# Designing a minibinder against a restriction endonuclease subunit S

The target was a restriction endonuclease subunit S from Hymenobacter, possibly a single domain of that protein. The binding site was a helical surface mixing hydrophobic and charged side chains. No binder was made or tested, so all structures and outcomes here are computed predictions.

Target sequence: MILLQELVDIVSGATLREKPTPEPDGSLYIIQVRDVASPYNELADDPLRTELPSVPKQQFLQPQDILLLAKGPRNPAVLYTKPWPRAIAMSFFFRLRVHDPATTDAGYLTWYLNSTPGQAALQSLRQGSSVAGITKPLLGCLEIPLPNLQVQRHIAHVADALRREAKLADSLREKRALAIEQALLTQINTEE

Starting binder, 63 residues: MEDIEKKLEKMSAEELKELRSSITFNLGNLEEIILKLLINIQIIKKQSKFLDKGNFEKYIKNF

Here is the predicted structure of the unmutated complex.
Amino acid sequence: MILLQELVDIVSGATLREKPTPEPDGSLYIIQVRDVASPYNELADDPLRTELPSVPKQQFLQPQDILLLAKGPRNPAVLYTKPWPRAIAMSFFFRLRVHDPATTDAGYLTWYLNSTPGQAALQSLRQGSSVAGITKPLLGCLEIPLPNLQVQRHIAHVADALRREAKLADSLREKRALAIEQALLTQINTEE
Amino acid sequence: MEDIEKKLEKMSAEELKELRSSITFNLGNLEEIILKLLINIQIIKKQSKFLDKGNFEKYIKNF
């Protein structure tokens, strides 16, 4: 077991001074709580877009960053894999960035944080007196099992494939249900 | 691996189902688990395309 703060840099998400104006062609992507789908722990493809030219470069997300939702009743973790070079996460998130990818796989960490034991550990950090949710110091003290990198990468690959399969299967079920409904509706057609 | 996914993508739905049933589910072998999941992903994508194109009869035959 290793402390999370020894594996990643933990940074709070951005706080903006002013409400951003939606710009459909804007170069800045803003990731909010509503962009996280709980069942699949995936970022939506349509976050808020805007133009804000003065965002500090260190605020931008990088591939393999992990977004952990620290506030609210659930604490999903999402691996950032989007191609958007100018994207920031809002302050309900912590951004976790792996120190050394040669020893620690971000996909593995994302899987563990979303696992039953990971969620139980995260829930134990939520103190009754803390209305802000999980604090950065407490999150840094979270203990993480760290197998060798090959095992981590295999687990990450299984987790990614399982998530992708589950999402596609659910979408197919919904499409089938609608197609069957359409077929049934044709049975009630009358010339009247 | 990407090479494996590309090979699976070129296979027919019938070939994918035959390949899937030839794989023993072994929790001790993560590579077999990954392959079975990737096969399922391709089968689901093909079935979804039948419904997207309104080809309900082909979907039902594979249901």

The site ran from about H154 to A179; throughout, residues numbered above 150 belong to the target, and all mutations to the binder. The binder's third helix lay along the site, assisted by helix 1, helix 4 and the terminal loop. Each variant was built from and compared with the reference, the best design up to that point.

## 1. L38I + Y59A

L38, in helix 3, grazed target R164, while Y59, in helix 4, packed against R176. Once these mutations were made, the predicted interaction weakened. Neither new residue held a steady contact, although binder N40 gained a hydrogen bond to E165. Losing the ring beside R176 was a plausible cause.

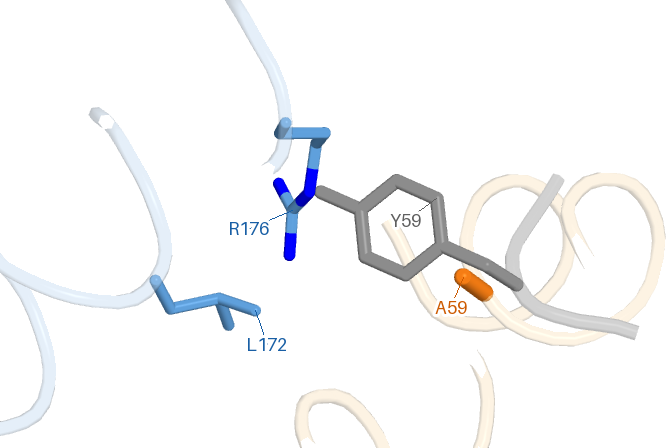
Y59A near target L172 and R176, with the old side chain gray, the new one orange and target residues blue. Only one of the repeated predictions is pictured each time, with dashes for its possible hydrogen bonds; the text follows the consensus of the predictions, so the two can differ.

## 2. D52T + F63P

D52, in helix 3, formed a salt bridge with target K175, and the terminal F63 rested on R176. The modeled complex suggested looser binding. T52 offered the lysine only an uncharged hydrogen bond, and P63 had no steady contact; either loss could have mattered.

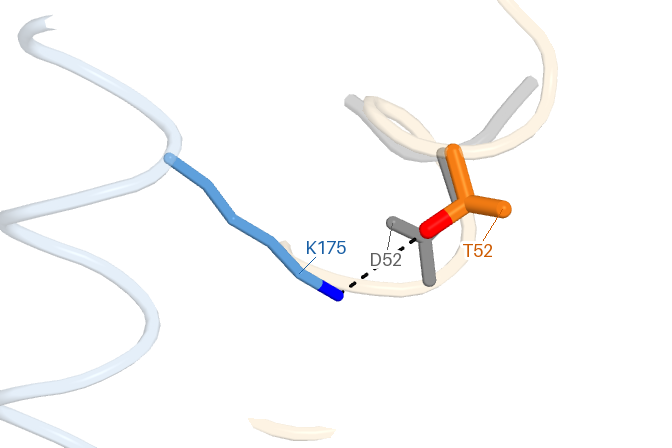
D52T beside target K175.

## 3. N40Y + F56V

N40, in helix 3, lay against target E165, and F56, in helix 4, covered A179 and I180. Swapped into the reference, the pair severely impaired predicted binding. The binder could not be placed reliably, so no contacts were available to explain why.

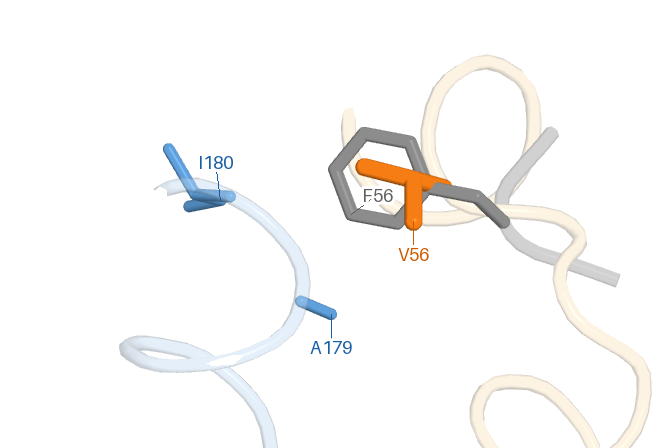
F56V with target A179 and I180.

## 4. S48Y + Y59E

S48, in helix 3, hydrogen-bonded to target K175, and Y59 packed against R176. The binder with both mutations was predicted to underperform the reference. Y48 spread over S171, L172 and K175, E59 formed a salt bridge with R176, and binder L51 lost contact with that arginine. The additions apparently did not repay the lost hydrogen bond and packing.

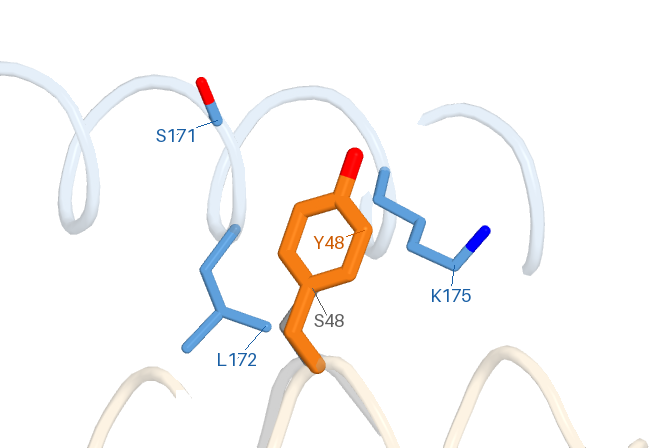
S48Y with target S171, L172 and K175.

## 5. L38A + L51R + F56W

L38 brushed target R164, L51 in helix 3 lay across K175 and R176, and F56 covered A179 and I180. The calculation flagged a large possible loss of affinity. No trustworthy pose emerged. An arginine facing two positive residues might have been repelled, but this remained conjecture.

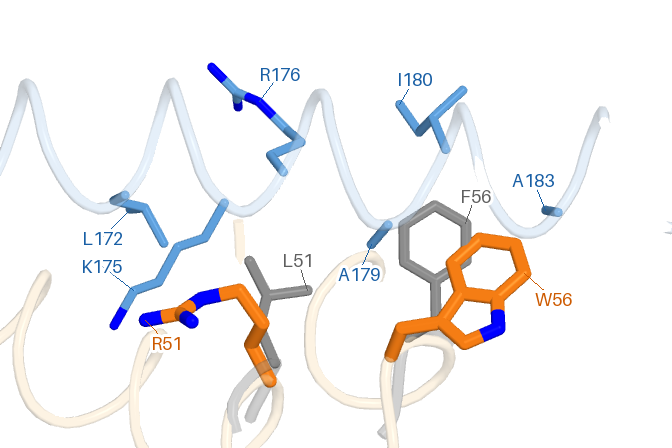
L51R + F56W with target L172, K175, R176, A179, I180 and A183.

## 6. I34Y + Q47L

In helix 3, I34 contacted target H157 and V158, and Q47 contacted L172. With these mutations in place, the predicted interaction strengthened, and the variant became the reference. Y34 reached A161 as well, as did binder I41, while L47 gave L172 a nonpolar partner. Better hydrophobic coverage probably outweighed F56 leaving I180 and binder K45 approaching the like-charged R164.

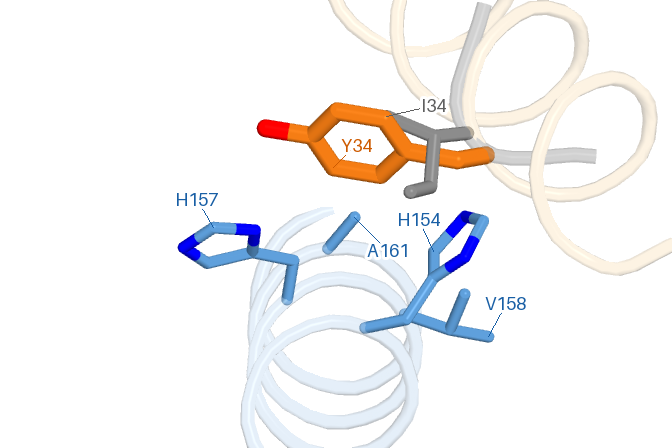
I34Y with target H154, H157, V158 and A161.

## 7. L30A + F63Y

L30, in helix 3, packed against target H154 and V158, while F63 now only skimmed R176. Modeling suggested essentially unchanged binding, and the reference was kept. A30 made only marginal contact with V158, whereas Y63 hydrogen-bonded to R176. A loss and a gain may have cancelled, or both may have been minor.

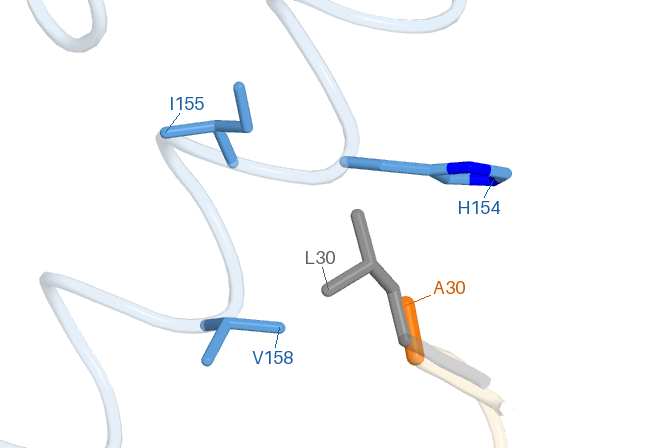
L30A with target H154, I155 and V158.

## 8. I41L + K45R

Midway along helix 3, I41 contacted target A161, R164, E165 and L168; K45 lay on L168, near R164. Introducing the pair sharply reduced predicted binding. L41 no longer reached A161, and R45 retained both the packing and the like-charge neighbor. These small differences hardly explained so large an effect, though isoleucine's shape may have mattered.

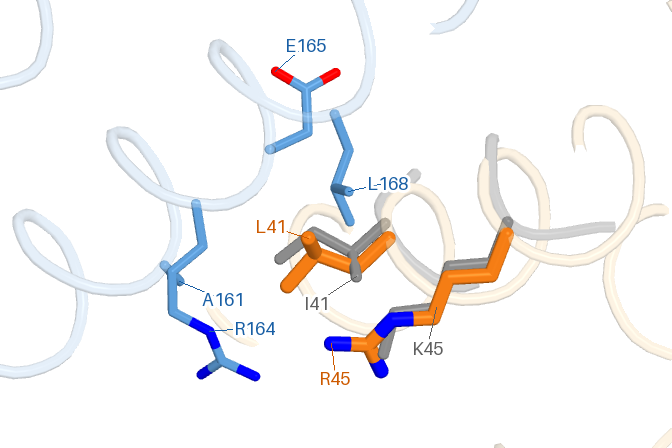
I41L + K45R with target A161, R164, E165 and L168.

## 9. Y59F + F63Y

Y59 both packed against and hydrogen-bonded to target R176, which F63 touched lightly. This variant was predicted to outbind the reference and replaced it. F59 contacted L172 and R176, Y63 supplied packing and a hydrogen bond to R176, and binder E31 gained a hydrogen bond to H154. Moving the hydroxyl between rings may have let one favor the leucine while the other served the arginine.

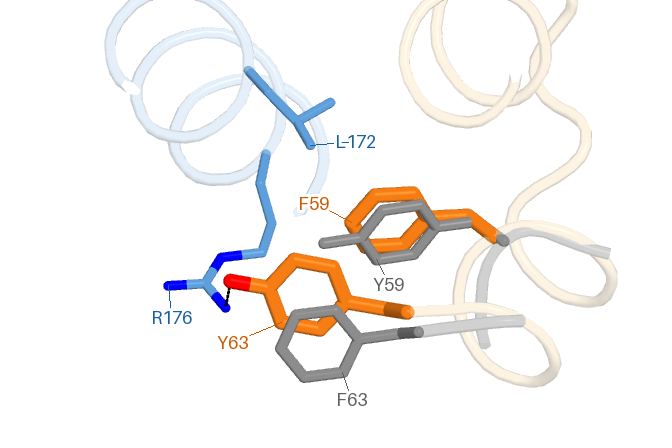
Y59F + F63Y with target L172 and R176.

## 10. K17Q + I33M + F59Y

K17, in helix 2, had no steady target contact; I33, in helix 3, grazed V158; and F59 bridged L172 and R176. The prediction pointed to a large affinity loss. Q17 remained unengaged and M33 packed against V158, but Y59 lost L172, Y63 lost R176, and the E31 hydrogen bond disappeared. Two neighboring tyrosines may have competed for the arginine, although F59Y was not isolated.

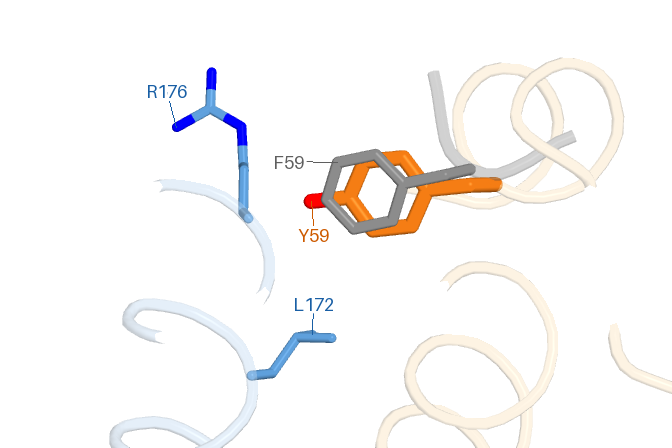
F59Y with target L172 and R176.

## 11. E5Q + K45I

E5, in helix 1, formed a salt bridge with target R164, and K45 lay on L168. After both substitutions, the computed interaction was weaker. I45 preserved the packing, but Q5 made no steady contact, and E31 lost its bond to H154. Removing the charge opposite R164 was a likely contributor.

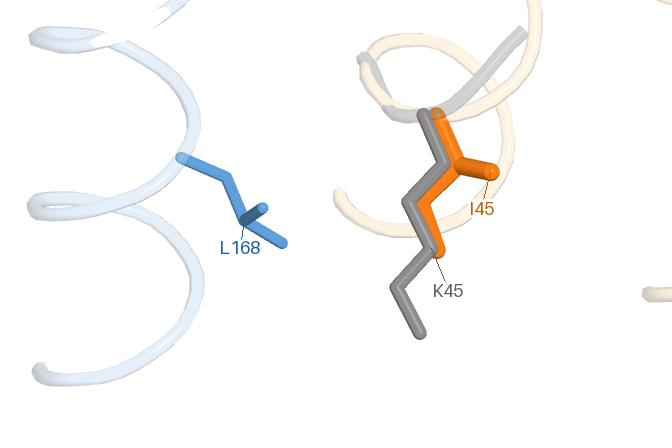
K45I beside target L168.

## 12. I33M + K58I

I33 brushed target V158, while K58, in helix 4, had no steady contact. The model indicated looser binding. M33 again packed against V158, I58 stayed unengaged, and the E31–H154 bond again vanished. Methionine may have disturbed this end of the interface, though that bond had also been lost without it.

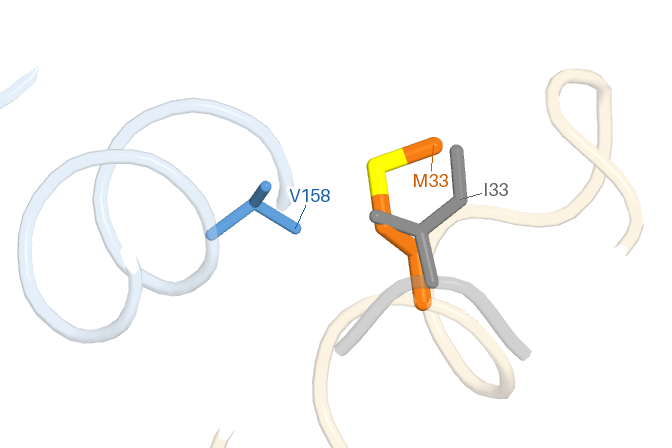
I33M beside target V158.

## 13. K7I + K36R + F56Y

K7 in helix 1 and K36 in helix 3 lacked steady target contacts; F56 rested on A179. Together, the mutations boosted predicted binding, giving a new reference. I7 and R36 stayed unengaged, and Y56 only skimmed A179. Binder N40 gained a hydrogen bond to E165, while E31 and Y63 lost theirs. The contacts did not clearly explain the gain.

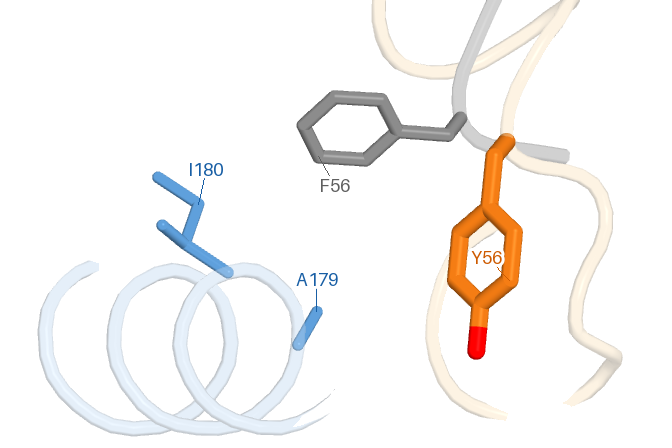
F56Y with target A179 and I180.

## 14. K17A + S48M

K17 had no steady contact, and S48 hydrogen-bonded to target K175. The resulting binder fell far short of the reference in predicted affinity. A17 remained unengaged, M48 packed against S171, L172 and K175, and N40 lost its bond to E165. As with tyrosine, bulk at position 48 seemed a poor substitute for serine's hydrogen bond.

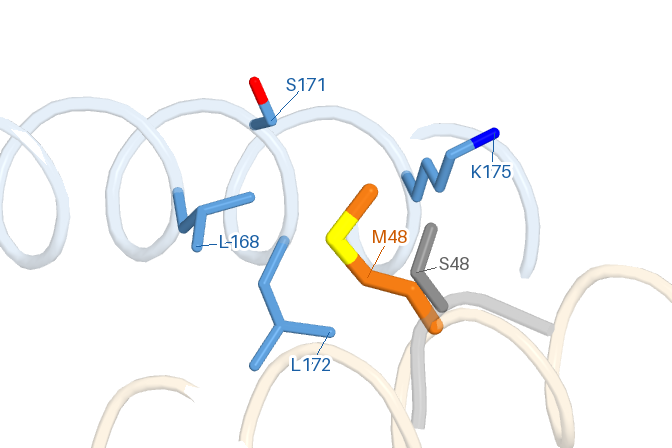
S48M with target L168, S171, L172 and K175.

## 15. D52G + Y63P

D52 paired with target K175, and Y63 packed against R176. The calculation signaled a steep affinity loss. Neither new residue kept a steady contact. Binder Y56 reached L178, but N40 and S48 lost their hydrogen bonds and F59 left R176. Removing two anchors, with glycine perhaps loosening the helix, probably shifted the binder.

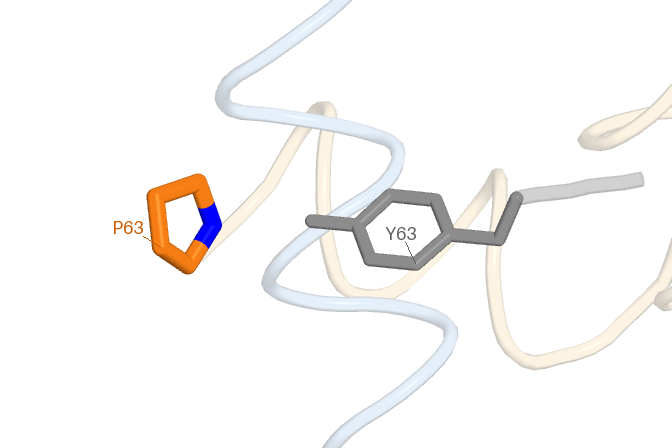
Y63P, with the old binder laid onto the new pose and no target residue close enough to be drawn.

## What the predictions favored

The best design was variant 13, which carried K7I + I34Y + K36R + Q47L + F56Y + Y59F + F63Y. Its interface was modeled with confidence, and its predicted binding far exceeded that of the starting binder.

Final sequence: MEDIEKILEKMSAEELKELRSSITFNLGNLEEIYLRLLINIQIIKKLSKFLDKGNYEKFIKNY

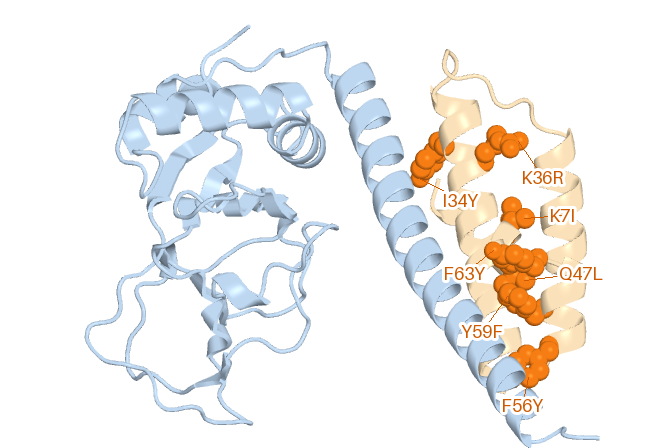
The final complex, with the target pale blue, the binder pale orange and side chains differing from the start as orange spheres.

The predictions favored a hydrophobic stripe on helix 3: binder Y34, L37, I41, I44, L47 and L51, running from target H157 to R176 across V158, A161, L162, L168, A169 and L172. Around it, they favored matched polar partners: acidic E5 for target R164, N40 for E165, and small S48 with acidic D52 for K175. Target R176 was best served by two aromatic rings, F59 and Y63.

Because mutations always came in groups, individual preferences remained inferences. The predictions argued against bulk at binder position 48, removing the acids at 5 or 52, losing the rings at 59 or 63, methionine at 33, and the seemingly conservative I41L + K45R.